Mutations in a minibinder against the Mb1389c GGDEF domain

The target was the GGDEF domain of Mb1389c, an uncharacterized protein from Mycobacterium bovis.

Target sequence: GPVAALFLDLDRLKAINDYLGHAAGDQFIHVFAQRIGDALVGESLIARLGGDEFVLIPASPMSADAAQPLAERLRDQLKDHVAIGGEVLTRTVSIGVASGTPGQHTPSDLLRRADQAALAAKHAGGDSVAIFTA

Starting binder, 78 residues: MTAYEVAFALYRILVPDPDRDDPDAAESVAWLIADLIEEAQREGEGEYVFPVVRDGRVYRYVVELGPDSASLRFEEQL

Structure prediction before any mutation:
Amino acid sequence: GPVAALFLDLDRLKAINDYLGHAAGDQFIHVFAQRIGDALVGESLIARLGGDEFVLIPASPMSADAAQPLAERLRDQLKDHVAIGGEVLTRTVSIGVASGTPGQHTPSDLLRRADQAALAAKHAGGDSVAIFTA
Amino acid sequence: MTAYEVAFALYRILVPDPDRDDPDAAESVAWLIADLIEEAQREGEGEYVFPVVRDGRVYRYVVELGPDSASLRFEEQL
Repeated sequence: GPVAALFLDLDRLKAINDYLGHAAGDQFIHVFAQRIGDALVGESLIARLGGDEFVLIPASPMSADAAQPLAERLRDQLKDHVAIGGEVLTRTVSIGVASGTPGQHTPSDLLRRADQAALAAKHAGGDSVAIFTA
Repeated sequence: MTAYEVAFALYRILVPDPDRDDPDAAESVAWLIADLIEEAQREGEGEYVFPVVRDGRVYRYVVELGPDSASLRFEEQL
């Protein structure tokens, strides 16, 4: 079955690091990962690729359409307030979802497509989920 | 270790029973993880956190990246 990737673009995470220090940014990632764990039924890996960009890879085969409810749950949960360093913070996230059939798409193509969907979600107003369409 | 070997180590942590469902999908997930680690390596040397979510729990793994090398360590369970 298809393999899914979710590309998460957390708005203003760099600002948290700049304002509250890198320890606060790391703590935000910890809370972020915990909320993903609370939302998931199955196994996944989370990777931070840069300042405010994350990728989530579900371990089980999953189409982009099947991954959309997961992405919506993540968006809702990450939107909640977070208490870090004596501050209460709220951030929005733009999530791009792509899936690919093994042997038909390279992993790099899959990641690129998820990234493009996240950018489209951002351009459509942010705080939303978009599925990559060719 | 290479970035590639770390990727497969992370994959085995994520999916302890690789014969479980779809072997082509399982291999594709492992290669996707390898691509993520190579992307991180292009961002620079240092420590990169790769949380693994299993059974509703979060396990914090750290990948240490050098110019031609990588290593993986378990840091904590949340």

The site combined an exposed strand edge, running from target S44 to R48, with a largely hydrophobic surface that included V3, L45, I57, P107 and L110. The binder's first strand paired with that edge, and its second helix lay across the surface. All structures and binding outcomes here were predicted by computation, not measured. Each candidate was made from, and compared with, the best design so far, called the template.

1. The first candidate combined D to T at position 22, in a loop, with S to V at position 28, in the second helix. D22 had hydrogen-bonded to the target's G1 backbone and touched P61, while S28 lay against target V3 and P102. If both mutations were made, the prediction ran, binding would be far worse. No reliable bound arrangement emerged, so the cause remained unclear. The template was kept.

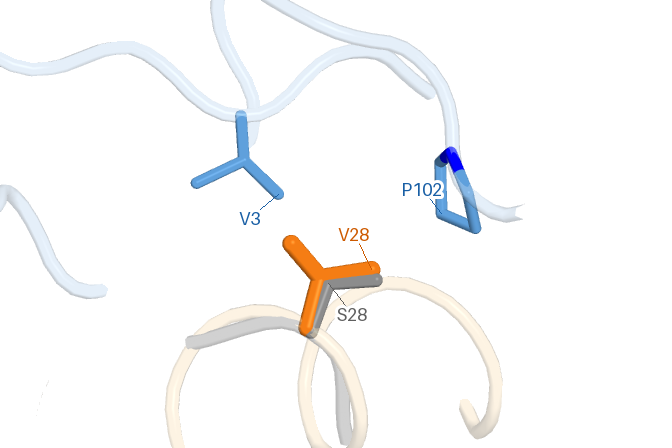
S to V at binder position 28, with the old side chain gray, the new one orange, and target V3 and P102 blue. In every panel, a dashed line is a polar contact in that particular model; the text counts only contacts that most of the models share.

2. Next came L to F at position 32, in the second helix, and P to F at position 51, in the first strand. L32 had touched target I57, P107, L110 and L111; P51 had met target A33 and I46. Within the binder, these changes slightly increased predicted affinity, and both entered the template. F32 retained target P107 and L110, while F51 added target I29 and kept the backbone bond to I46. Binder V49 gained a backbone bond to target R48, so removing proline may have improved strand pairing.

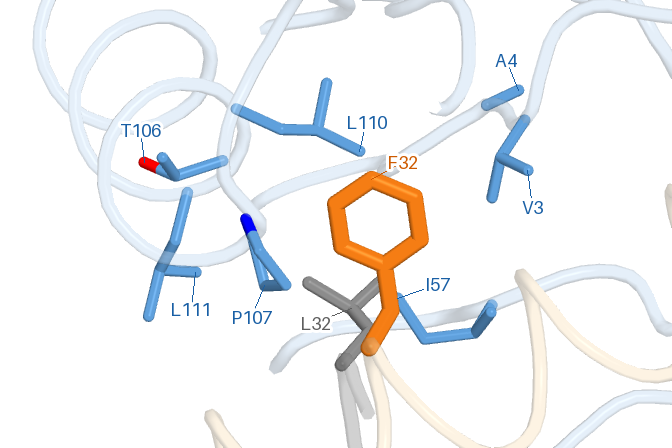
L to F at binder position 32, near target I57, P107, L110 and L111.

3. This candidate carried D to S at position 35 and F to S at position 50. Helical D35 had touched target P107 and hydrogen-bonded to S108; F50, on the strand, had covered target L45 and A47. The variant was expected to bind on par with the template, which stayed. S35 lost the hydrogen bonds, while S50 exchanged packing for a bond to the target's I46 backbone, perhaps in compensation.

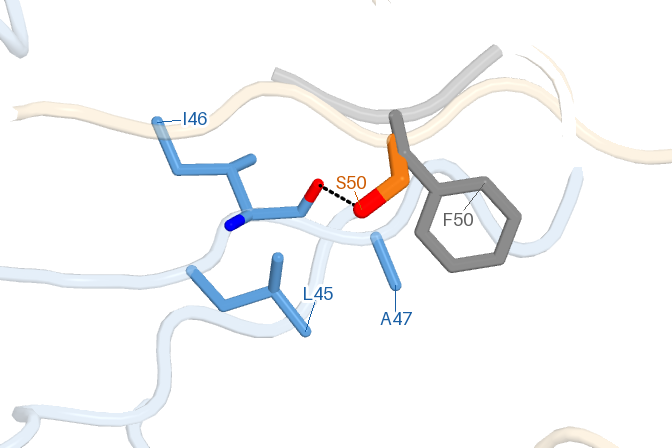
F to S at binder position 50, beside target L45, I46 and A47.

4. D to Q at position 21 accompanied V to T at position 49. Loop residue D21 had no lasting target contact, and V49 had paired with the backbone of target R48. Due to these mutations, the modeled interaction was greatly reinforced, and both were carried forward. Q21 still had no steady partner and T49 only grazed the target, although binder W31 gained target V3 and H105. The contacts did not readily explain so large a gain.

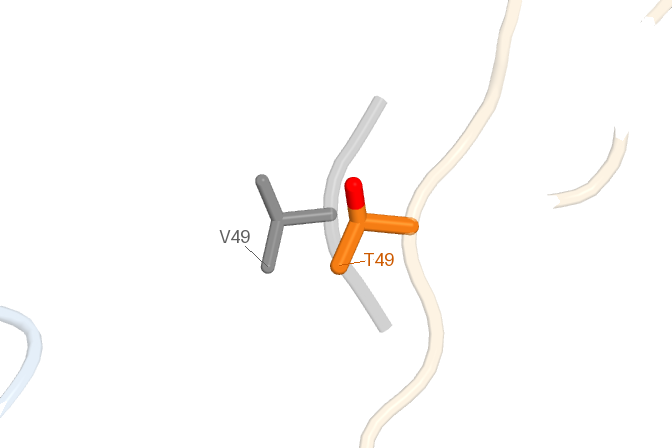
V to T at binder position 49, with no target residue near enough to draw.

5. L to A at position 14, in the first helix, came with F to W at position 50. L14 had touched target E43, S44, L45 and A59, and F50 had touched target A47. As modeled, the pair appeared to leave binding essentially unaffected, and the template stood. A14 retained only target L45, whereas W50 spread over target L45, I46 and A47. The larger ring may have offset the trimmed leucine.

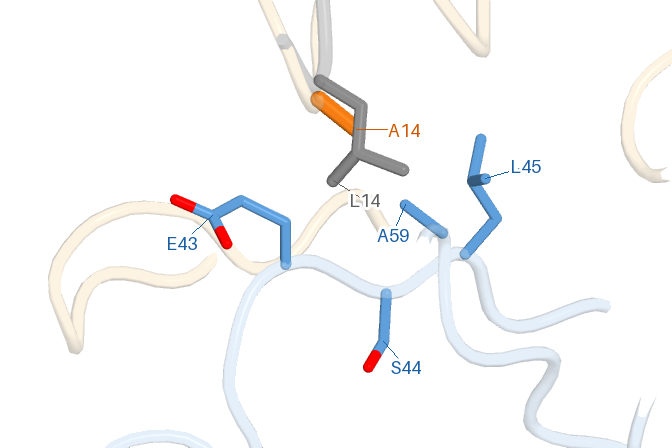
L to A at binder position 14, near target E43, S44, L45 and A59.

6. Both mutations here lay in the first strand: F to L at position 50 and V to K at position 53. F50 had rested on target A47, and V53 on target S44 and I46. If both were made, binding was predicted to be far worse, so neither was kept. L50 touched target L45 and A47. K53 left target I46 and hydrogen-bonded to the backbones of G37 and L40. Those bonds plausibly could not repay placing a charge where a strand-favoring valine had packed.

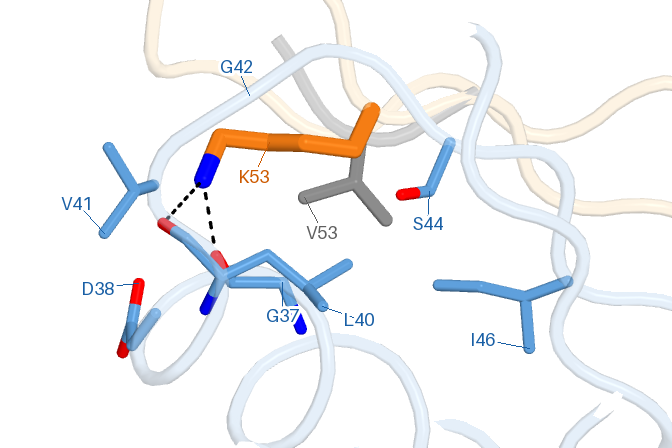
V to K at binder position 53, near target G37, L40, S44 and I46.

7. The same strand received T to D at position 49 and F to M at position 51. T49 had skimmed target I46, A47 and R48, while F51 had pressed against target A33 and I46. The changes decreased the binder's computed affinity and were dropped. D49 remained peripheral, and M51 reached the target's I29, F32, I46 and F54. Losing a rigid ring, or aspartate's poor fit to strands, may have outweighed that wider reach.

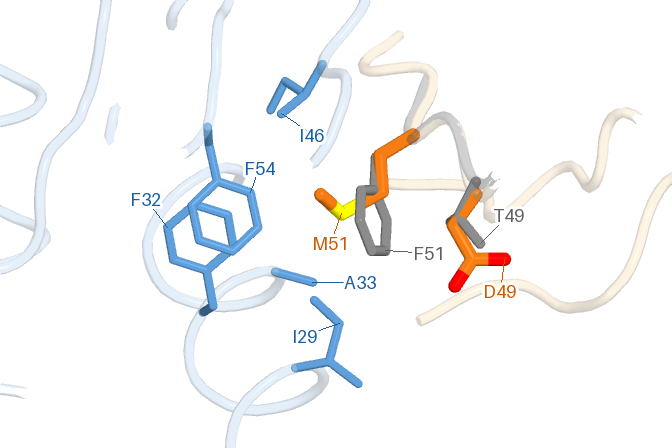
F to M at binder position 51 and T to D at position 49, with target I29, F32, A33, I46 and F54.

8. W to L at position 31 was paired with Y to E at position 48. Helical W31 had spanned target V3, L110 and the loop from T101 to P107. Y48, on the strand, had touched target A47 and bonded to the R48 backbone. The variant was expected to bind more weakly than the template, which remained. L31 merely brushed target P107, as E48 did target R48, suggesting that lost aromatic surface at either position was costly.

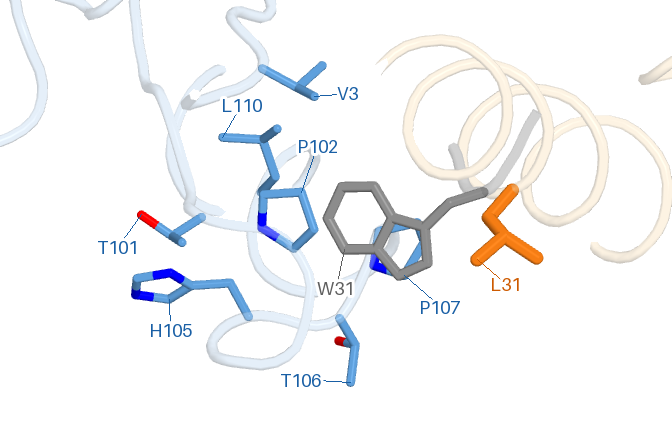
W to L at binder position 31, near target V3, P102, H105, P107 and L110.

9. A single mutation, I to V at position 33, shortened a second-helix residue that had leaned on target L45. Due to this change, the predicted interaction was reinforced, giving a new template. V33 scarcely reached target L45 and I57, but binder T49 gained a backbone bond to target R48, and F51 met target F54. The smaller side chain may have let this particular template settle differently.

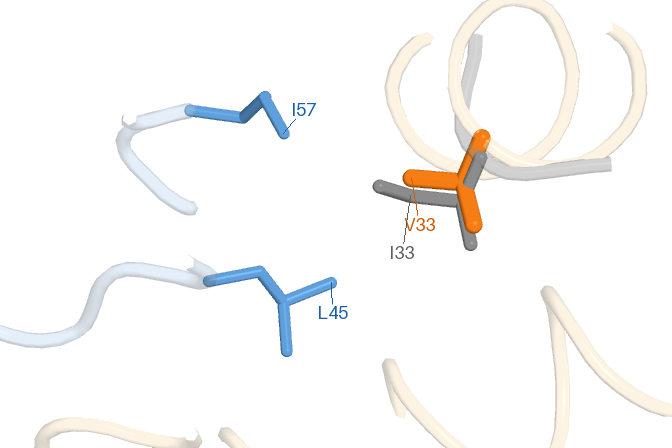
I to V at binder position 33, beside target L45 and I57.

10. This candidate joined S to K at position 28 with E to R at position 45. S28 had touched target P102, and loop residue E45 had no consistent partner. In the model, the pair appeared to enhance binding slightly, and both were adopted. K28 bonded to the target's G1 backbone and lay along V3, P61 and P102; R45 bonded to the backbones of target R48 and L49. Long hydrogen-bond donors probably suited these exposed carbonyls.

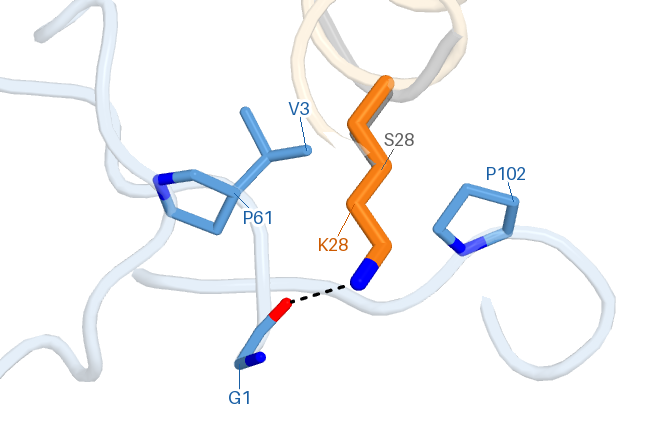
S to K at binder position 28, near target G1, V3, P61 and P102.

11. K to S at position 28 and F to P at position 51 restored two starting residues. K28 had engaged target G1, V3, P61 and P102, and F51 had engaged target I29, I46 and F54. If both were reverted, predicted binding was worse, so the template held. S28 kept only target V3, and binder P51 only target I46, while R45 lost its backbone bonds. Reduced reach was a likely cause.

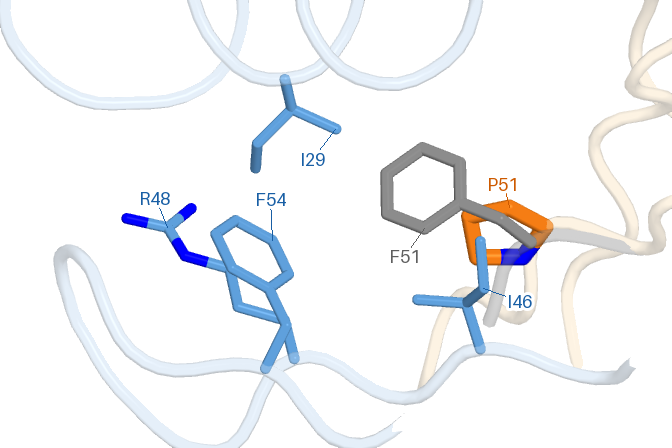
F to P at binder position 51, near target I29, I46, R48 and F54.

12. V to I at position 33 was tried alone, replacing a valine in faint contact with target L45 and I57. The change did not appreciably alter the binder's predicted affinity, and valine stayed. I33 again rested on target L45, while contacts elsewhere, including binder W31 with target H105, lapsed. Valine's earlier advantage therefore seemed to depend on the surrounding sequence.

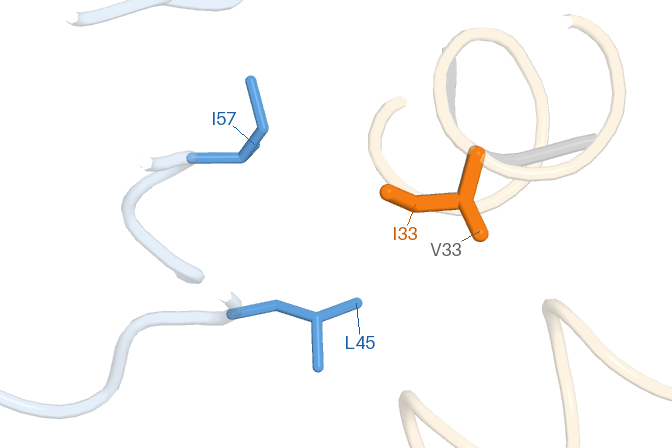
V to I at binder position 33, beside target L45 and I57.

13. Two aromatic residues were altered: W to F at position 31 and F to Y at position 51. W31 had covered target V3, L110 and the T101 to P107 loop; F51 had met target I29, I46 and F54. Weaker binding than the template's was predicted, and the variant was set aside. F31 reached only target P102 and P107, whereas Y51 preserved phenylalanine's contacts. That pointed toward the lost tryptophan, although a penalty for tyrosine's hydroxyl remained possible.

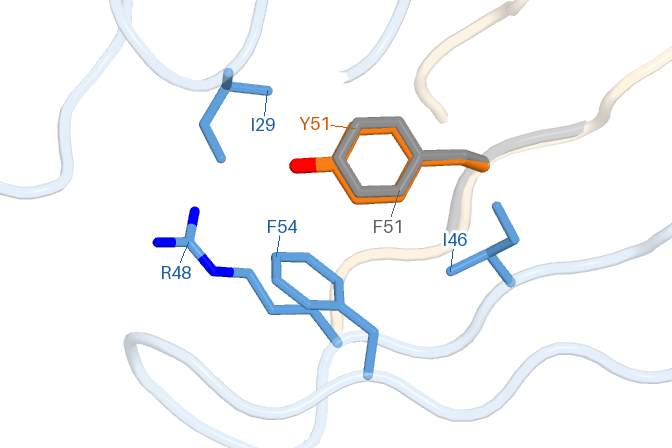
F to Y at binder position 51, near target I29, I46, R48 and F54.

14. F to I at position 32 came with G to Y at position 56, in a loop. Binder F32 had contacted target V55, I57, P107, L110 and L111, and G56 had grazed target G37. With these mutations, the computed interaction was largely undisturbed, and the template was retained. I32 touched target V3, I57, L110 and L111, and Y56 reached target L40. The patch under position 32 apparently accepted different hydrophobic shapes, though Y56 could have masked a loss.

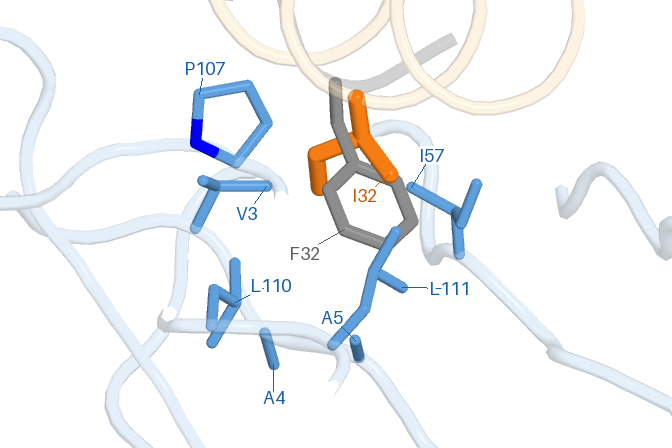
F to I at binder position 32, near target V3, I57, P107, L110 and L111.

The best design was candidate 10, predicted to bind far better than the start. It carried the new residues Q21, K28, F32, V33, R45, T49 and F51.

Final sequence: MTAYEVAFALYRILVPDPDRQDPDAAEKVAWFVADLIEEAQREGRGEYTFFVVRDGRVYRYVVELGPDSASLRFEEQL

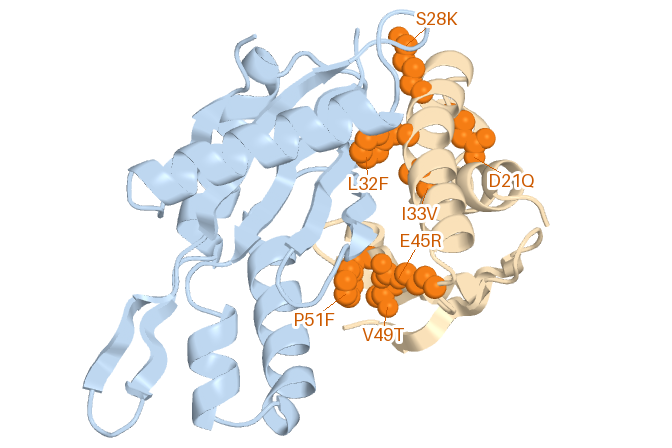
The final complex, with the target pale blue, the binder pale orange, and side chains differing from the start as orange spheres.

Overall, the predictions favored a binder strand paired with target S44, I46 and R48, bearing phenylalanine at position 51 and valine at 53. On the second helix, they favored a broad tryptophan at 31 and a hydrophobic residue at 32, with valine at 33 helping in only one background. The long donors K28 and R45 together added a little. Q21 and T49 together added much, for unclear reasons. Positions 14, 35, 50 and 56 tolerated change in the pairs tried.

The predictions disfavored candidates with lysine at 53, smaller residues at 31, replacements for F51, acidic residues at 48 or 49, or T22 with V28. Each of these came from a double mutation, so no single residue could be assigned the whole penalty.